The binder covers a patch of its target made of one face of a helix, the loop that follows it, a neighboring turn with its adjoining strand, and part of an earlier loop. The target is a nucleoside triphosphate pyrophosphatase from Gammaproteobacteria, and the binder is a nanobody of 113 residues. All structures and binding effects described here are computed, not measured in a laboratory.

Target sequence: MSHTGPLILASTSVARRRLLERLRIPFLTDAPEIAETPQQGETAAALAGRLAIAKAHAVAARHQAGLVIGGDQTADCAGTLLNKPLSRTAARAQLRSASGRRVVFHSGICIVDAASGQCMHETVPVTVEFRKLDPQAIARYVDCEPALHAAGSFHIEGLGVSLFERVSSDDPSSLVGLPLITLCRLLRSFDYEVLDHASLATPPDSR

Starting nanobody: DVQLQASGGGSVQAGGSLRLSCVASQNILSFIVIGWYRQVPGSQRERVALIFQDKPYYAGSVEGRFTISRDNAKNSIYLQMNNLKPEDSAVYYCRAVLINPYWGQGTQVTVSS

Residues are numbered sequentially along each chain, without an antibody numbering scheme. The target helix presents Ala54, His57, Ala58, Ala61 and Arg62, which the nanobody meets with its three binding loops, CDR1, CDR2 and CDR3. The framework takes part too: its Tyr37 rests on target Ser116 and Gly117, and its Arg47 hydrogen-bonds to the backbone of target Ala60, Ala61 and Ala115. Each variant carries one or more swaps in the nanobody and is compared with the reference, the best design up to that point.

## Variant 1: V33T

Val33 in CDR1 lies against target His57. Changing it to threonine is expected to enhance affinity, and this variant becomes the reference. Thr33 only grazes His57, but the binder's Ile32 now reaches that histidine and its Pro101 meets target Cys119. Threonine has valine's branched shape with a hydroxyl in place of a methyl, and the gain may come from how its neighbors settle.

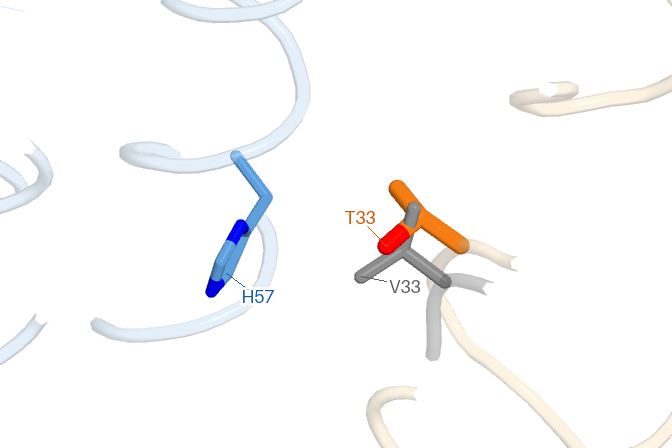
V33T beside target His57, with the old side chain in gray, the new one in orange and target residues in blue. Throughout, dashed lines are the polar contacts of just the one model drawn; some don't hold up in repeat predictions, and the text doesn't count them.

## Variant 2: Y57M

Tyr57 in CDR2 covers target Ala61 and Arg62 at the end of the helix. With methionine here, computed binding goes down sharply. The model cannot place the binder reliably, so there are no new contacts to read. A flexible chain is probably a poor substitute for a flat ring lying over an alanine and an arginine.

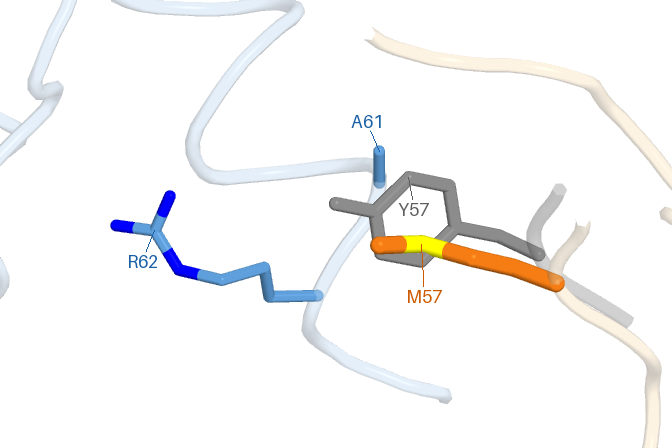
Y57M with target Ala61 and Arg62.

## Variant 3: P101W

This swap puts tryptophan in place of CDR3 Pro101, which touches target Cys119. The variant is much less likely to bind, by the model. Trp101 contacts target Cys119 and His121, and binder Gln53 gains a hydrogen bond to the backbone of target Glu33. However, binder Asn100 loses its hydrogen bond to His121, and Ile32 leaves target His57. Proline's rigid backbone may be what keeps Asn100 in position.

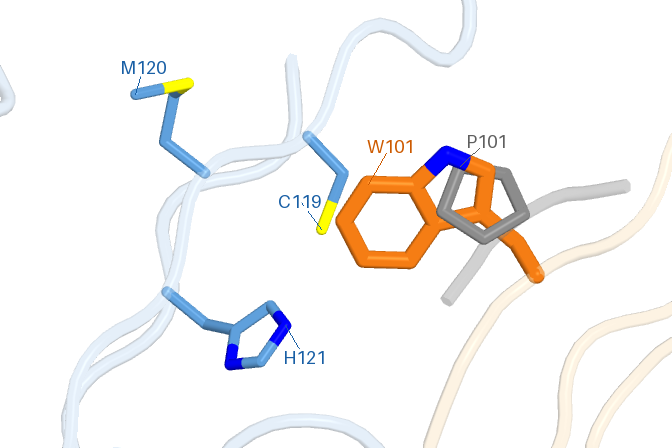
P101W with target Cys119, Met120 and His121.

## Variant 4: Y57K

Lysine replaces binder Tyr57 over target Ala61 and Arg62. The swap is expected to reduce affinity greatly, and no dependable binding geometry emerges. A positive charge beside Arg62 could be unwelcome, but neutral methionine also fares badly, so loss of the ring is the simpler explanation.

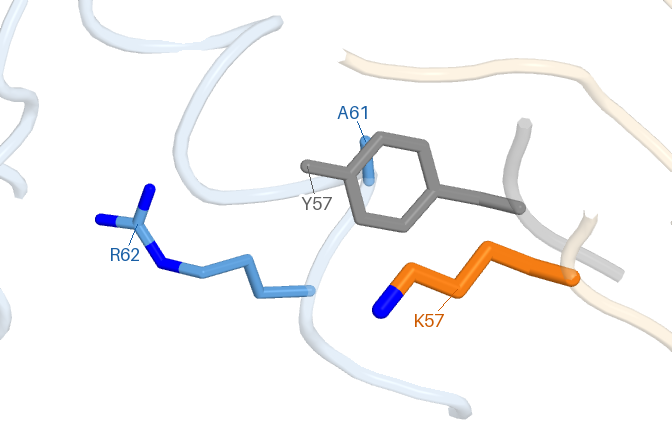
Y57K with target Ala61 and Arg62.

## Variant 5: T33V and P101Q

Binder Thr33, which grazes target His57, reverts to valine, while Pro101, against target Cys119, becomes glutamine. Computed binding goes down. Val33 again rests on His57, and Gln101 merely brushes target Gly117 and Cys119. The binder also loses the Ile32 contact with His57 and the Asn100 hydrogen bond to target His121. Undoing V33T should itself carry a cost, so glutamine's share is unclear.

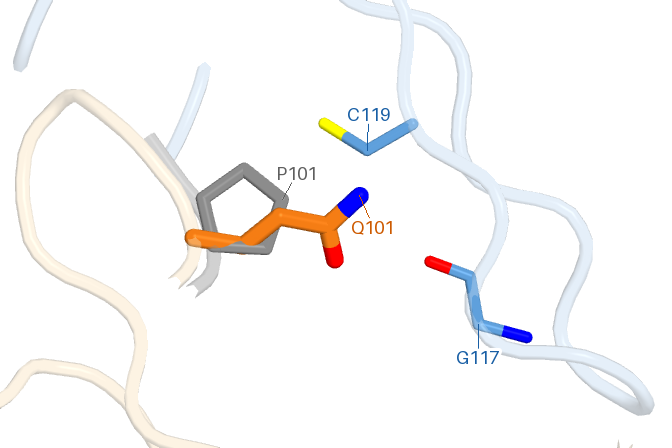
P101Q with target Gly117 and Cys119.

## Variant 6: I32F and Y58S

Ile32 in CDR1 sits against target Ile53, Ala54 and His57, and Tyr58 in CDR2 hydrogen-bonds through its backbone to target Gln64. With phenylalanine and serine in their places, the nanobody is far less likely to bind, by the model. Its position on the target becomes uncertain. Phenylalanine may be too bulky for the helix face, though the two swaps cannot be separated.

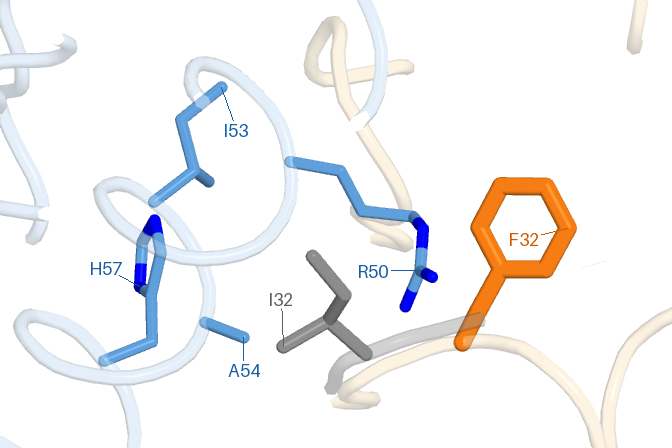
I32F, with the variant laid onto the earlier design's pose, beside target Arg50, Ile53, Ala54 and His57.

## Variant 7: V97H

Val97 in CDR3 presses against target His57. Histidine at this position is expected to reduce affinity substantially, and the model finds no convincing complex. A larger, polar ring plausibly fits badly where a compact hydrocarbon meets the target's own histidine.

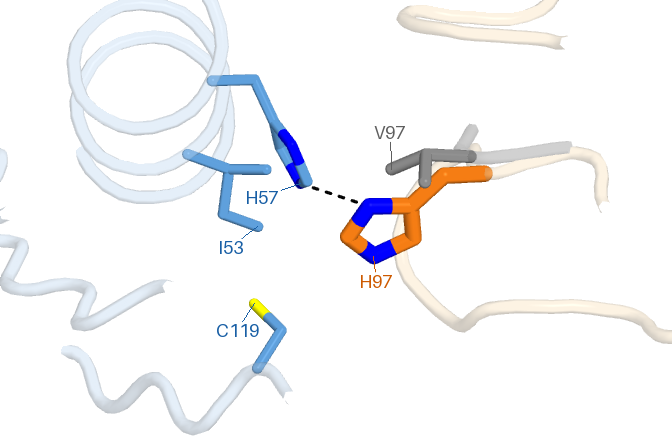
V97H with target Ile53, His57 and Cys119.

## Variant 8: Q53I

Gln53 in CDR2 skims the target loop at Glu33, Ile34 and Ala35. When it becomes isoleucine, computed binding falls steeply. Ile53 keeps no consistent contact with the target. A short, branched, nonpolar side chain seems ill suited to a loop that offers backbone oxygens and an acidic group.

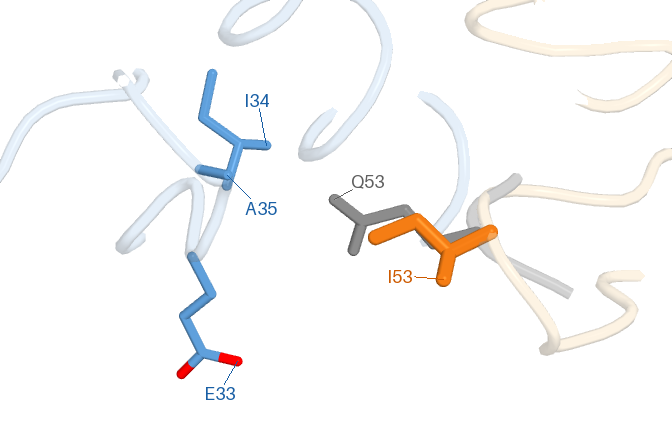
Q53I with target Glu33, Ile34 and Ala35.

## Variant 9: F52Y and Y57Q

Two CDR2 rings change together: Phe52, which contacts target Ile34 and Ala58, becomes tyrosine, and Tyr57, over target Ala61 and Arg62, becomes glutamine. By the model, this variant is much less likely to bind, and it cannot be placed with confidence. Earlier results cast suspicion on the loss of Tyr57, while the effect of the added hydroxyl at position 52 is unknown.

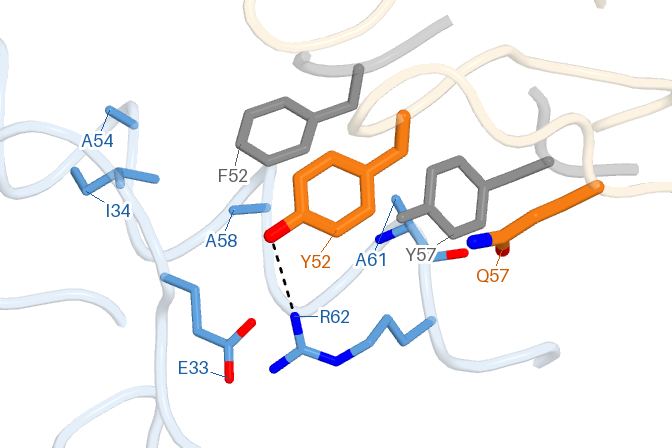
F52Y and Y57Q with target Glu33, Ile34, Ala54, Ala58, Ala61 and Arg62.

## Variant 10: I32V and Y58R

Binder Ile32, against target Ile53, Ala54 and His57, shortens to valine, and Tyr58, whose backbone bonds to target Gln64, becomes arginine. Computed binding is essentially unchanged, and the reference stands. Val32 retains only the Ala54 contact, while Arg58 keeps the bond to Gln64, as suits an interaction made by the main chain. Both positions appear to allow some variation, unless the two effects cancel.

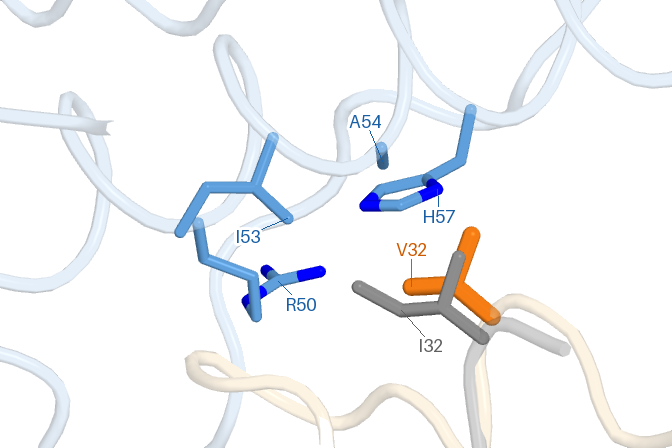
I32V with target Arg50, Ile53, Ala54 and His57.

## Variant 11: Q53K

Lysine takes the place of binder Gln53, which lightly touches target Glu33, Ile34 and Ala35. The variant is more likely to bind, by the model, and becomes the reference, carrying V33T with it. Lys53 hydrogen-bonds to the backbone of Glu33. Binder Leu50 regains a contact it has in the starting design, with target Ala61, while Ile32 leaves target His57. Lysine's reach and donor group probably supply what isoleucine lacks, and its charge may suit the nearby glutamate.

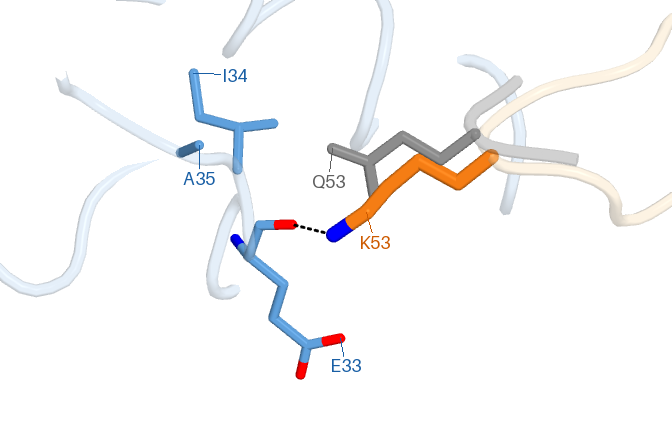
Q53K with target Glu33, Ile34 and Ala35.

## Variant 12: P101M

Binder Pro101, resting on target Cys119, becomes methionine. A large reduction in affinity is expected. Met101 reaches target His57 as well as Cys119, but binder Arg95 no longer lies against target Gly117, and the bond from Asn100 to target His121 disappears. As with tryptophan, extra contact apparently fails to make up for disturbing the rest of CDR3.

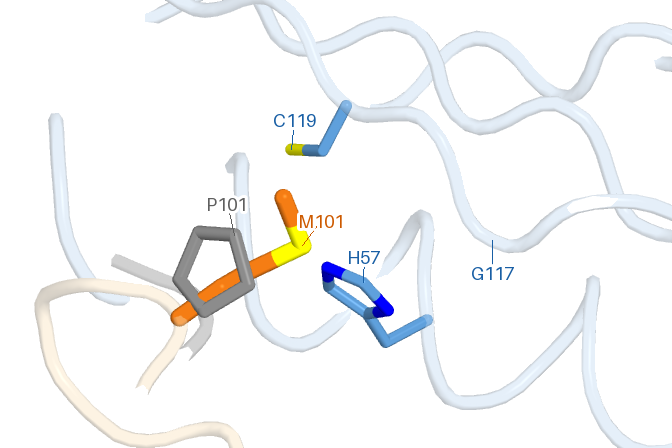
P101M with target His57, Gly117 and Cys119.

## Variant 13: L29S

Leu29 in CDR1 has no lasting contact with the target. Replacing it with serine sends computed binding far down. Ser29 also stays clear of the target, and the one change at the interface is a new hydrogen bond from binder Arg95 to target His57. The contacts do not explain this result.

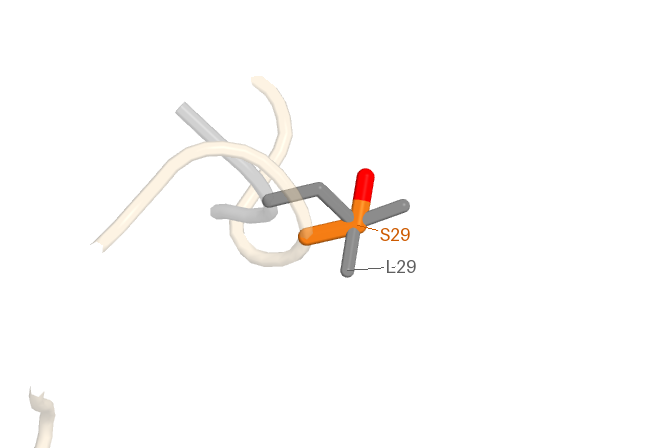
L29S, with no target residue close enough to be drawn.

## Variant 14: Y57Q

Glutamine now replaces binder Tyr57, over target Ala61 and Arg62, with no accompanying swap. It is expected to reduce affinity severely, and the binder again has no reliable placement. Nonpolar, charged and polar chains all give the same result, which points to a need for tyrosine's ring. This swap could account for variant 9 without any contribution from F52Y.

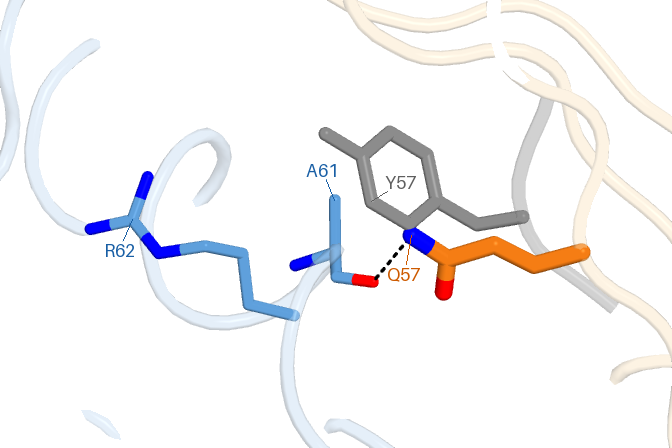
Y57Q with target Ala61 and Arg62.

## Variant 15: P101Y

Tyrosine is substituted for binder Pro101 at target Cys119. The model makes this variant far less likely to bind. Tyr101 keeps the Cys119 contact, yet binder Asn100 again loses its bond to target His121. That loss accompanies every replacement tried for this proline, supporting the idea that it shapes the loop.

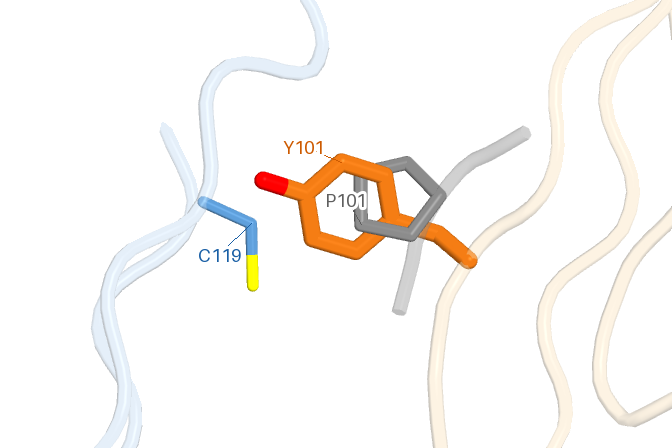
P101Y with target Cys119.

## Variant 16: L29S and L50P

Binder Leu29, away from the target, becomes serine, and Leu50 in CDR2, against target Ala61, becomes proline. Computed binding goes up, and both swaps join V33T and Q53K in the reference. Ser29 remains out of contact, and Pro50 still meets Ala61. Binder Ile32 gains target Ala58, while Arg47 gains a contact with target Gln64 and a hydrogen bond to the backbone of target Ala114.

Since L29S alone is strongly unfavorable on the same reference, the benefit presumably comes from the proline, either by itself or in combination with the serine. Its compact ring may let the nanobody sit closer to the helix.

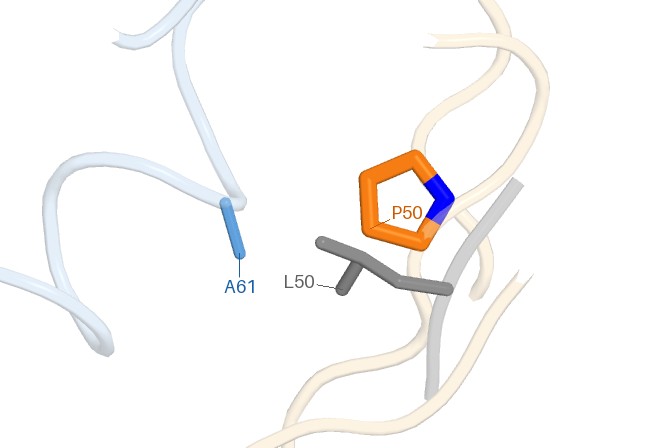
L50P with target Ala61.

## Variant 17: P50Y

Binder Pro50, against target Ala61, becomes tyrosine. The swap is expected to reduce affinity greatly, and the model gives no trustworthy arrangement of the two proteins. A space that accepts leucine and proline is probably too tight for a large aromatic ring.

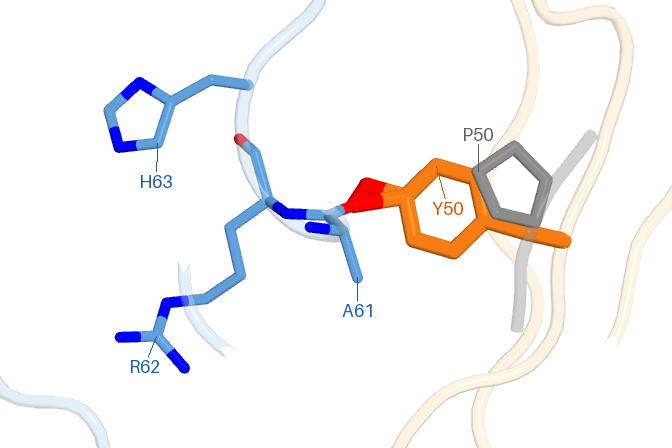
P50Y with target Ala61, Arg62 and His63.

## Variant 18: R95E and V97N

In CDR3, Arg95 hydrogen-bonds to target His57 and to the backbone of target Gly117, against which it also lies, while Val97 presses on His57. With glutamate and asparagine in their places, computed binding drops heavily and the complex is no longer well defined. Glutamate reverses the charge and cannot donate hydrogen bonds as arginine does, and asparagine makes a nonpolar contact polar. Either or both could be responsible.

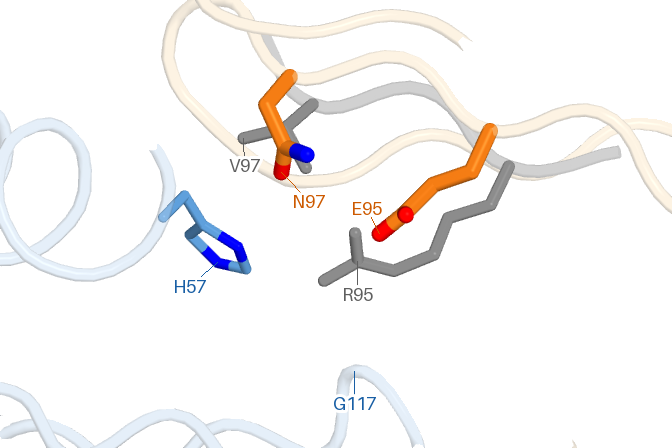
R95E and V97N with target His57 and Gly117.

## What the target asks of a binder

The best design overall is variant 16, which carries L29S, V33T, L50P and Q53K. By the model, it is far more likely to bind than the starting nanobody, and its interface is predicted with confidence.

Final nanobody: DVQLQASGGGSVQAGGSLRLSCVASQNISSFITIGWYRQVPGSQRERVAPIFKDKPYYAGSVEGRFTISRDNAKNSIYLQMNNLKPEDSAVYYCRAVLINPYWGQGTQVTVSS

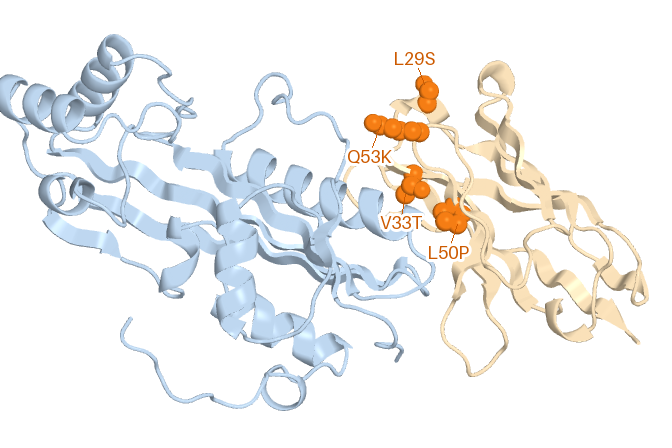
The whole final complex, with the target in pale blue, the binder in pale orange and the side chains that differ from the start as orange spheres.

Along the target helix, the predictions favor nonpolar side chains of closely matched size: binder Ile32 on Ala54 and Ala58, Val97 on His57, and Pro50 on Ala61, with threonine preferred to valine at binder position 33. Tyr57 supplies an aromatic cover for target Ala61 and Arg62 that none of its replacements matches. Binder Phe52 bridges the helix and the target's Glu33–Ile34 loop, although it is never varied alone.

Around this core, the target offers backbone groups to long hydrogen-bond donors. Binder Lys53 reaches target Glu33, Arg95 reaches target Gly117, and the unvaried framework Arg47 reaches target Ala60, Ala61, His63 and Ala114. At the target strand, the predictions favor keeping binder Pro101 against Cys119, with Asn100 bonded to His121.

They weigh against removing the binder's Tyr57 ring or Pro101, and against a bulky ring at position 50, isoleucine at 53 or histidine at 97. Serine at position 29 is favored only in the company of Pro50, so even a residue away from the interface needs to be judged in context.